Student: The target is a bacterial carrier domain-containing protein: MKHEQLVREFFARNAASSLPEGQDGLDVYYLDAGLIDSFGIVTMISDFESALGITFTAEDMQSYEFQTVGGLIGILDRLAASSAA

The starting binder is a nanobody, numbered sequentially along its chain: QVKLEESGGGLVQAGGSLRLSCAASERLDSNYLIAWFRQAPGAEREFVAVIGNSGGETYYADSVKGRFTISRDNAKVTVYLQMNNLKREDTAVYFCAVFPLRYIGGLLDLARYWGQGTQVTVSS

How does it sit?

Tutor: All structures and effects here are predicted by computer, not measured. CDR1 and CDR2 gather around target Phe39 and Val42, framework Phe47 meets target Ser46, and CDR3 reaches target Leu31, Ile45, Met61, Gln62 and Gln67.

Student: Binder Ile51 grazes target Phe39, Tyr59 contacts target Phe39, Thr43 and Asp47, Phe99 rests on target Val42, and Arg112 forms a salt bridge with target Glu49. Would you expect I51E, Y59M, F99V and R112Y to loosen the hold?

Tutor: Yes, the predicted hold is far looser, with no reliable pose. Losing the salt bridge or aromatic packing could contribute, but the mutations can't be separated.

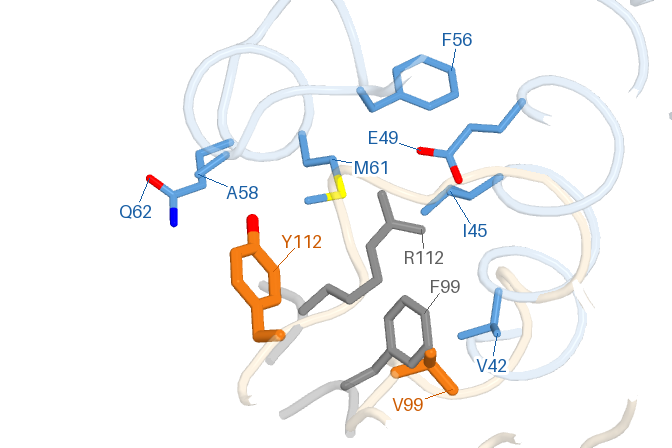
R112Y and F99V on the earlier pose near target Val42 and Glu49, with old side chains gray, new ones orange and target residues blue. Each close-up shows one of several predicted models, with close polar atoms joined by dashes; the text counts only contacts that most of the models share.

Student: Binder Gly52 and Glu57 border target Phe39, with Glu57 also near like-charged target Asp37. Leu110 touches target Ile45, Met61 and Phe66, and Ala111 grazes that methionine. Does the G52D, E57D, L110V, A111Y variant lose affinity?

Tutor: No, it gains predicted affinity and becomes the best design so far. Both aspartates meet target Phe39, Val110 meets target Ile41 and Met61, and Tyr111 meets target Gln62. Added packing and less charge repulsion may both help.

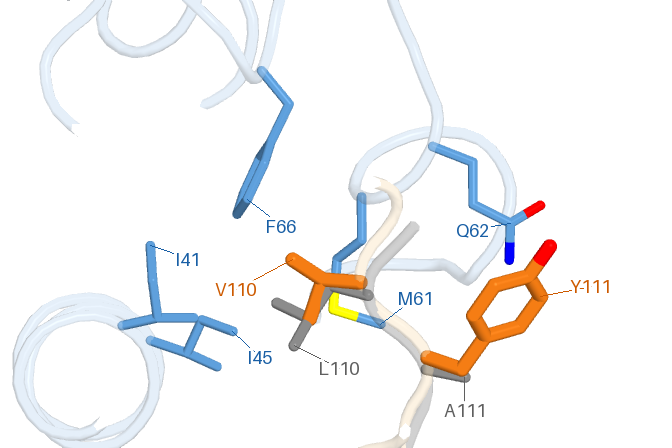
L110V and A111Y beside target Ile41, Met61 and Gln62.

Student: Binder Asp109 now lies against target Gln62. Does D109Q weaken binding?

Tutor: No, it strengthens predicted binding and is kept. Gln109 retains that contact, and neighboring Val110 gains a backbone hydrogen bond with target Met61. The neutral side chain may let the loop settle closer.

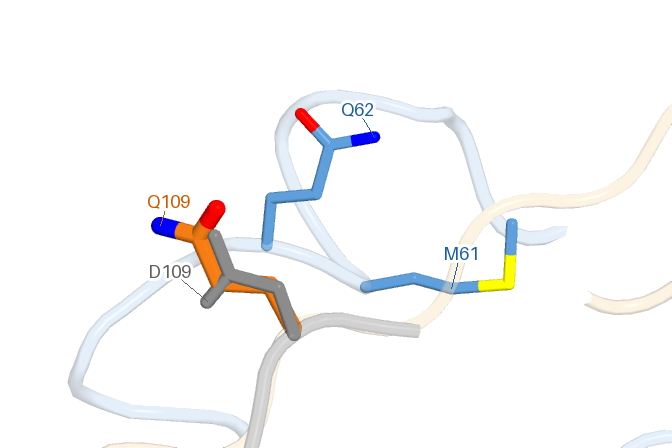
D109Q beside target Met61 and Gln62.

Student: Binder Leu108 touches target Leu31 and bonds through its backbone to target Gln67, while Gln109 meets target Gln62. Say whether L108Y with Q109L hurts or helps.

Tutor: Neither, by prediction, so they aren't kept. Those contacts persist, and Tyr108 also reaches target Asp32. Both positions seem tolerant.

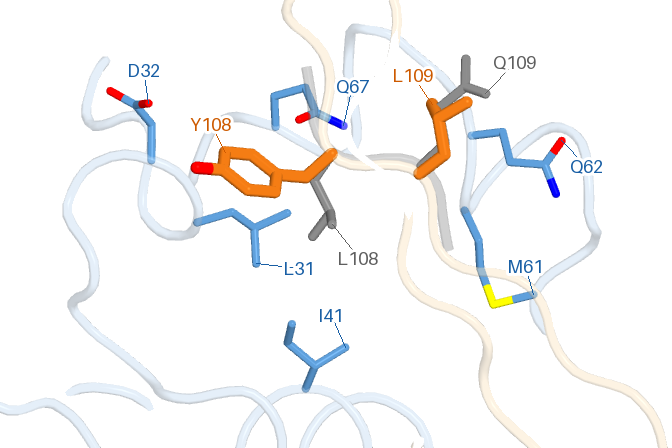
L108Y and Q109L near target Leu31, Asp32 and Gln62.

Student: Binder Asp57 touches target Phe39, and Leu107 touches target Tyr64 and Gln67. What happens if we go with D57W and L107Q?

Tutor: Predicted binding gets weaker, and both are dropped. The new residues keep the same partners, so the contacts don't explain it.

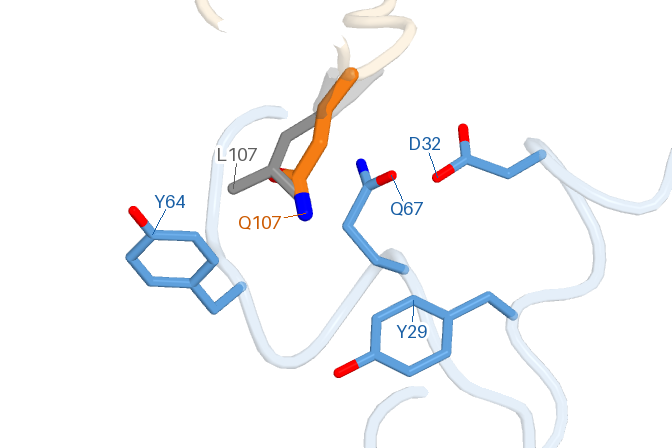
L107Q near target Tyr64 and Gln67.

Student: Besides pairing with target Glu49, binder Arg112 now bonds to target Phe56's backbone and touches target Met61. Would you expect R112F, with D57Y beside target Phe39, to loosen the hold?

Tutor: Yes, the modelled hold loosens greatly, and the pose shifts. Tyr57 stays on target Phe39, Phe112 meets target Ile45, Met61 and Gln62, and binder Arg45 takes over the salt bridge. Arg112 may help fix the original orientation.

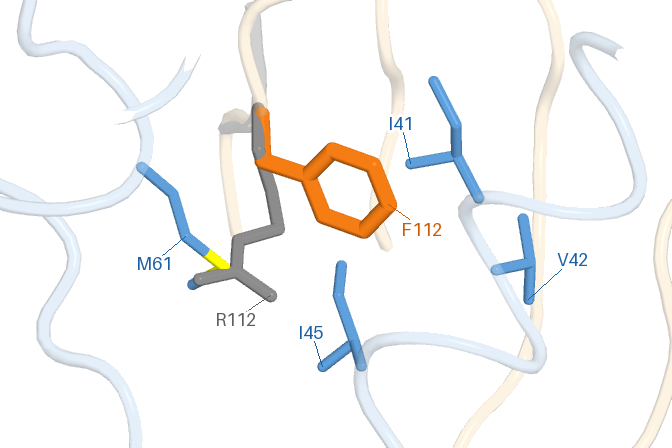
R112F near target Ile45 and Met61, with the old binder laid onto the new pose.

Student: Binder Tyr59 covers target Phe39 and Thr43, Tyr103 grazes target Leu31 and Asp32, and Leu108 contacts target Leu31 and Gln67. Does the Y59R, Y103R, L108A variant lose affinity?

Tutor: Yes, predicted affinity falls. Arg59 and Arg103 pair with target Asp37 and Asp32, and Ala108 keeps its partners. But the Thr43 contact goes, as does binder Val110's backbone bond to target Met61. New salt bridges apparently don't compensate.

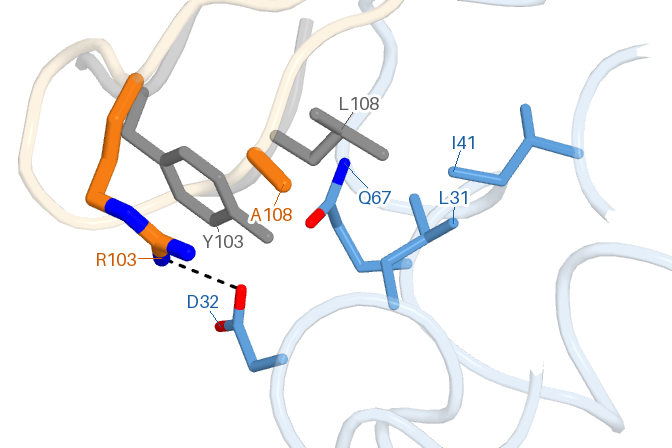
L108A and Y103R near target Leu31 and Asp32.

Student: Binder Leu101 rests on target Ser38, and Arg112 contacts target Glu49, Phe56 and Met61. Do L101S and R112S weaken binding?

Tutor: Yes, predicted binding is far weaker, and no dependable pose emerges. Small serines probably replace neither the packing nor the charge.

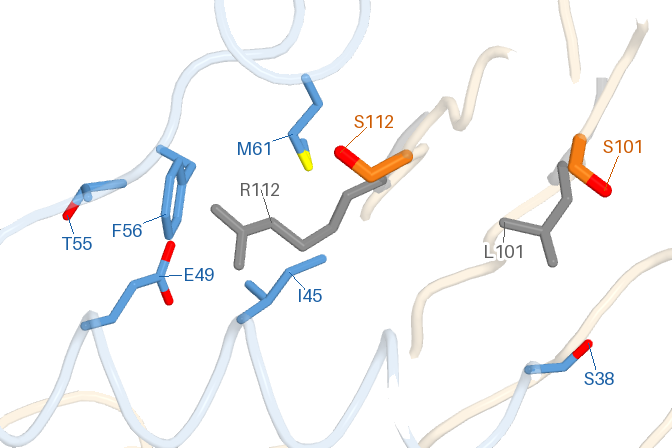
R112S and L101S near target Ser38 and Glu49.

Student: Binder Asp52 and Asp57 touch target Phe39, and Tyr103 skims target Leu31 and Asp32. Say whether combining D52N, D57I and Y103W hurts or helps.

Tutor: It hurts predicted binding. All three keep their neighbors, though binder Glu44 leaves target Ser50. Removing two negative charges might matter, but the contacts give no clear cause.

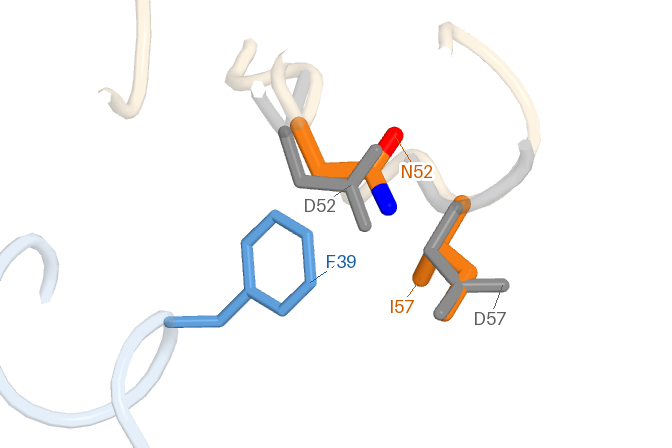
D52N and D57I beside target Phe39.

Student: Binder Val110 touches target Ile41, Met61 and Phe66, with that backbone bond to Met61. What happens with V110M plus Y103L, at the edge by target Leu31 and Asp32?

Tutor: Predicted binding gets much weaker. Leu103 has no lasting contact, and Met110 keeps only target Ile41. A longer, flexible side chain may unseat the loop's backbone, though it isn't tested alone.

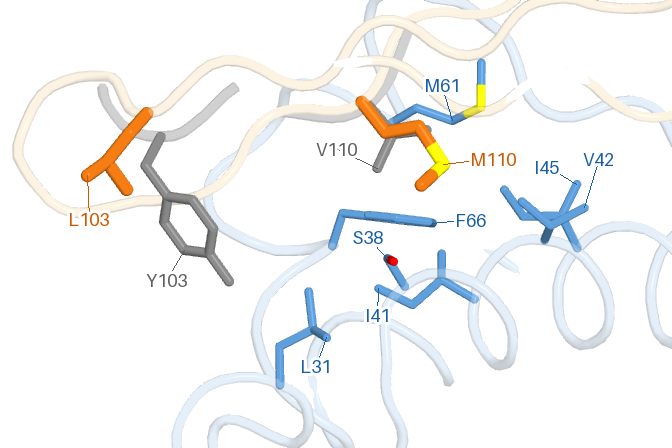
V110M and Y103L near target Leu31, Ile41 and Met61.

Student: Binder Leu107 lies on target Tyr64 and Gln67, and Arg112 contacts target Glu49, Phe56 and Met61. Would you expect L107S and R112K to loosen the hold?

Tutor: Yes, the computed hold is far looser. Ser107 hydrogen-bonds to target Gln67 but leaves Tyr64. Lys112 keeps the salt bridge and Met61 contact but loses the Phe56 bond. Either lost packing or arginine's broader bonding group could matter.

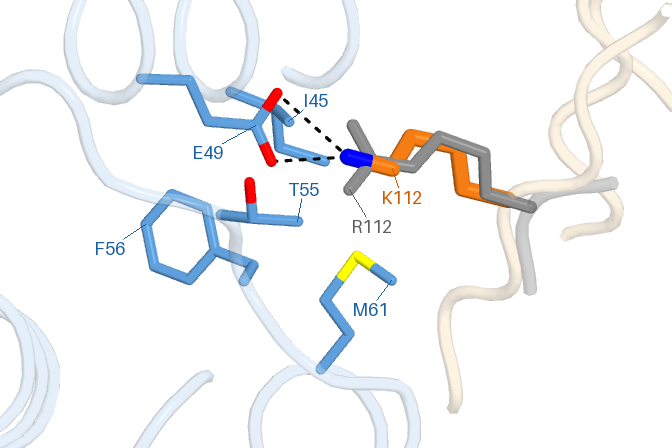
R112K near target Glu49, Phe56 and Met61.

Student: Binder Tyr32 and Pro100 make no lasting target contact. Does the Y32D, P100R variant lose affinity?

Tutor: No, it gains predicted affinity and is the best design so far. Neither new residue holds a target contact, but binder Phe99 reaches target Ile45 while Val110 leaves target Ile41. The effect may be indirect, through loop shape.

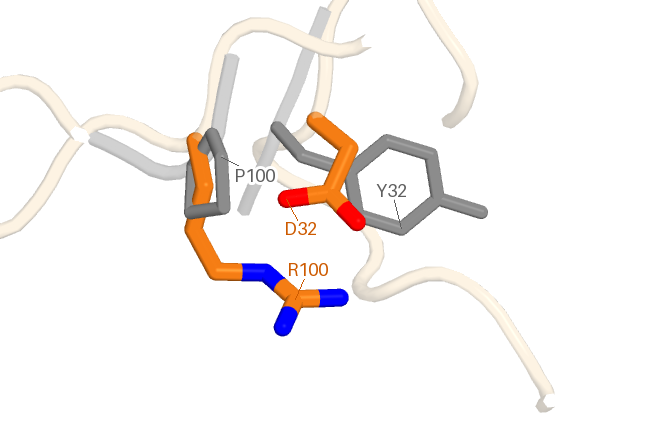
Y32D and P100R, with no target residue close enough to draw.

Student: Binder Asp57 meets target Phe39, Phe99 meets target Val42 and Ile45, Leu107 meets target Tyr64 and Gln67, and Val110 meets target Met61 and Gln62. Do D57S, F99G, L107Y and V110A weaken binding?

Tutor: Yes, predicted binding drops sharply, leaving no trustworthy pose. Shrinking residues 99 and 110 plausibly strips out central hydrophobic packing, though the other mutations may contribute.

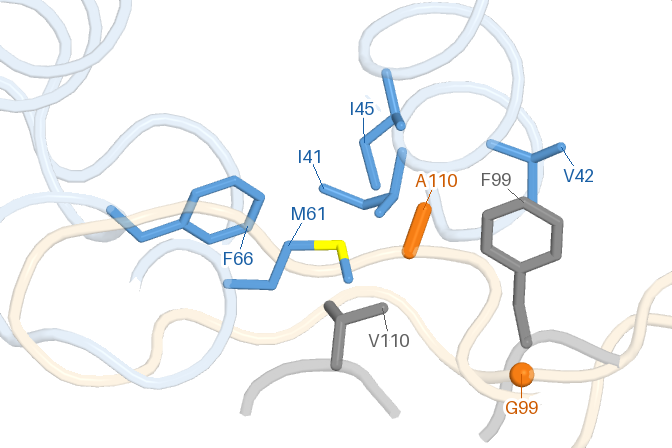
V110A and F99G on the earlier pose, near target Val42, Ile45 and Met61.

Student: Binder Tyr59 covers target Phe39 and Thr43, Phe99 covers target Val42 and Ile45, Tyr103 now hydrogen-bonds to target Asp32, and Tyr111 touches target Gln62. Say whether Y59M, F99H, Y103W and Y111F together hurt or help.

Tutor: Neither, by prediction, and none is kept. Met59 and Phe111 preserve the packing, His99 retains target Val42, and Trp103 only skims the surface. Bulk seems to matter more here than the tyrosine hydroxyls.

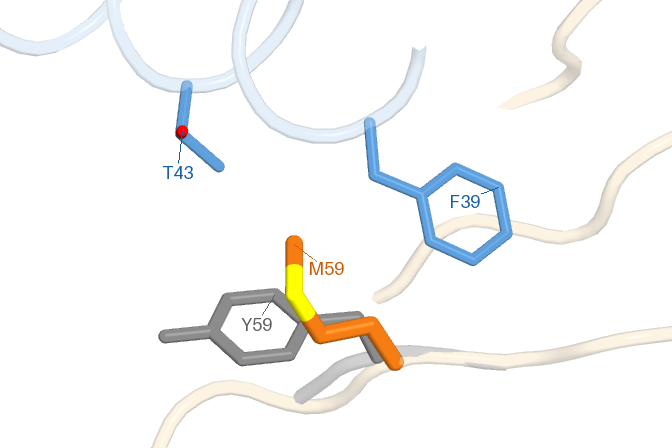
Y59M beside target Phe39 and Thr43.

Student: Binder Ser30, in CDR1, has no regular target partner. What happens if we go with S30D?

Tutor: Nothing really; predicted binding is roughly unchanged, so it isn't kept. Asp30 finds no partner either, which probably explains it.

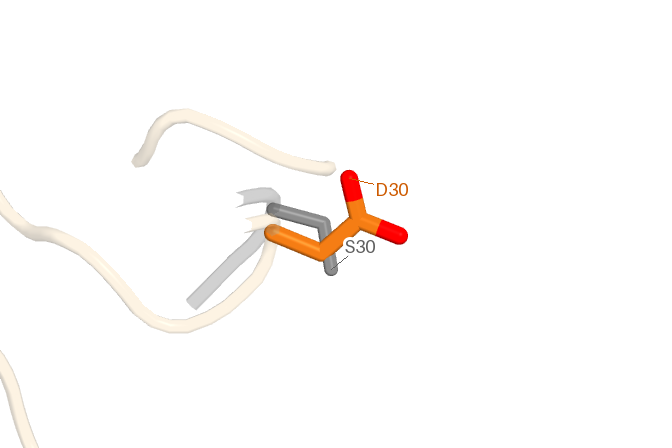
S30D, with no target residue within drawing range.

Student: Binder Asn31 and Asn53 also lack steady target contacts. Would you expect S30D, N31G and N53W together to loosen the hold?

Tutor: No, they tighten the predicted hold and are kept. None settles on the target, but binder Leu101 gains target Ile41, while Arg112 loses its bond to target Phe56. Since S30D alone did little, the gain probably needs N31G, N53W or both, perhaps by reshaping the loops.

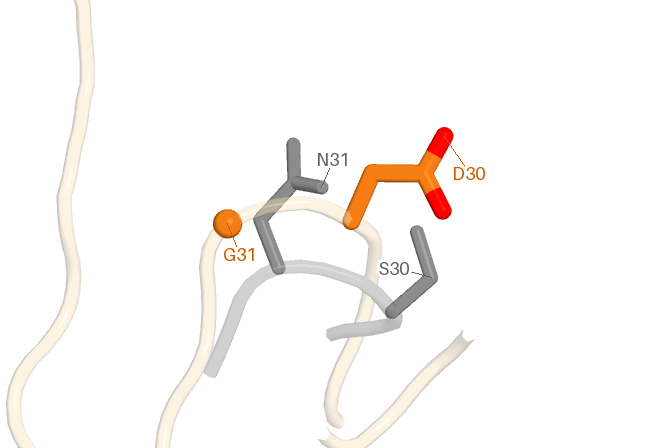
S30D and N31G, with no target residue near enough to show.

Student: Binder Asp52 sits against target Phe39. Does the D52Q variant lose affinity?

Tutor: No, predicted affinity is preserved, and Asp52 stays. Gln52 keeps the contact, and binder Arg112 regains its bond to target Phe56. Neither that bond nor the charge at 52 seems decisive.

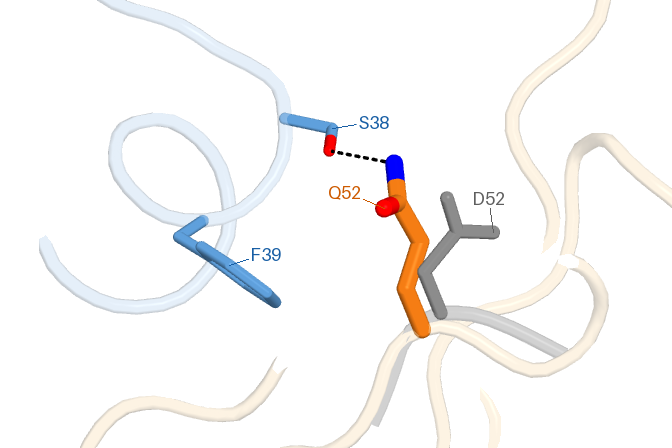
D52Q beside target Ser38 and Phe39.

Student: Which design comes out best overall?

Tutor: The one carrying S30D, N31G, Y32D, G52D, N53W, E57D, P100R, D109Q, L110V and A111Y, with a confidently modelled interface and far better predicted binding than the start: QVKLEESGGGLVQAGGSLRLSCAASERLDDGDLIAWFRQAPGAEREFVAVIDWSGGDTYYADSVKGRFTISRDNAKVTVYLQMNNLKREDTAVYFCAVFRLRYIGGLLQVYRYWGQGTQVTVSS

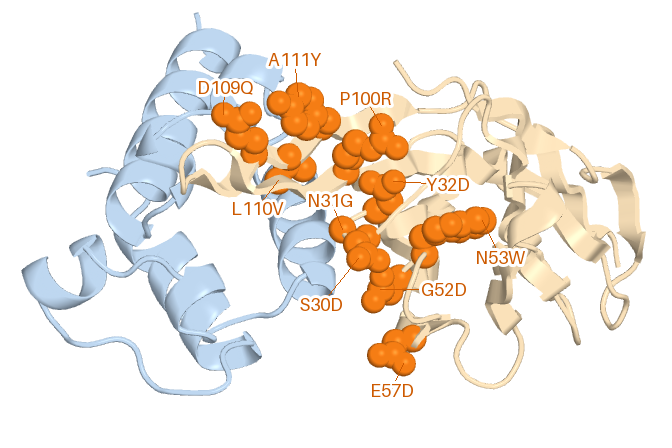
The final complex, target pale blue and binder pale orange, with side chains that differ from the start as orange spheres.

Student: So what does this target want from a binder?

Tutor: The predictions favor hydrophobic cover over target Phe39, Val42 and Ile45, from binder Leu33, Phe47, Val50, a bulky residue at 59 and a ring at 99. In CDR3, they favor leucines at 101 and 107, a neutral residue at 109, a compact valine at 110 with its backbone bonded to target Met61, an aromatic at 111, and Arg112 paired with target Glu49. Loop positions outside the interface can help too.

They argue against replacing binder Arg112 or Asp57, shrinking Phe99, or trading packing for extra salt bridges. Those mutations always came with others, so each warning remains an inference.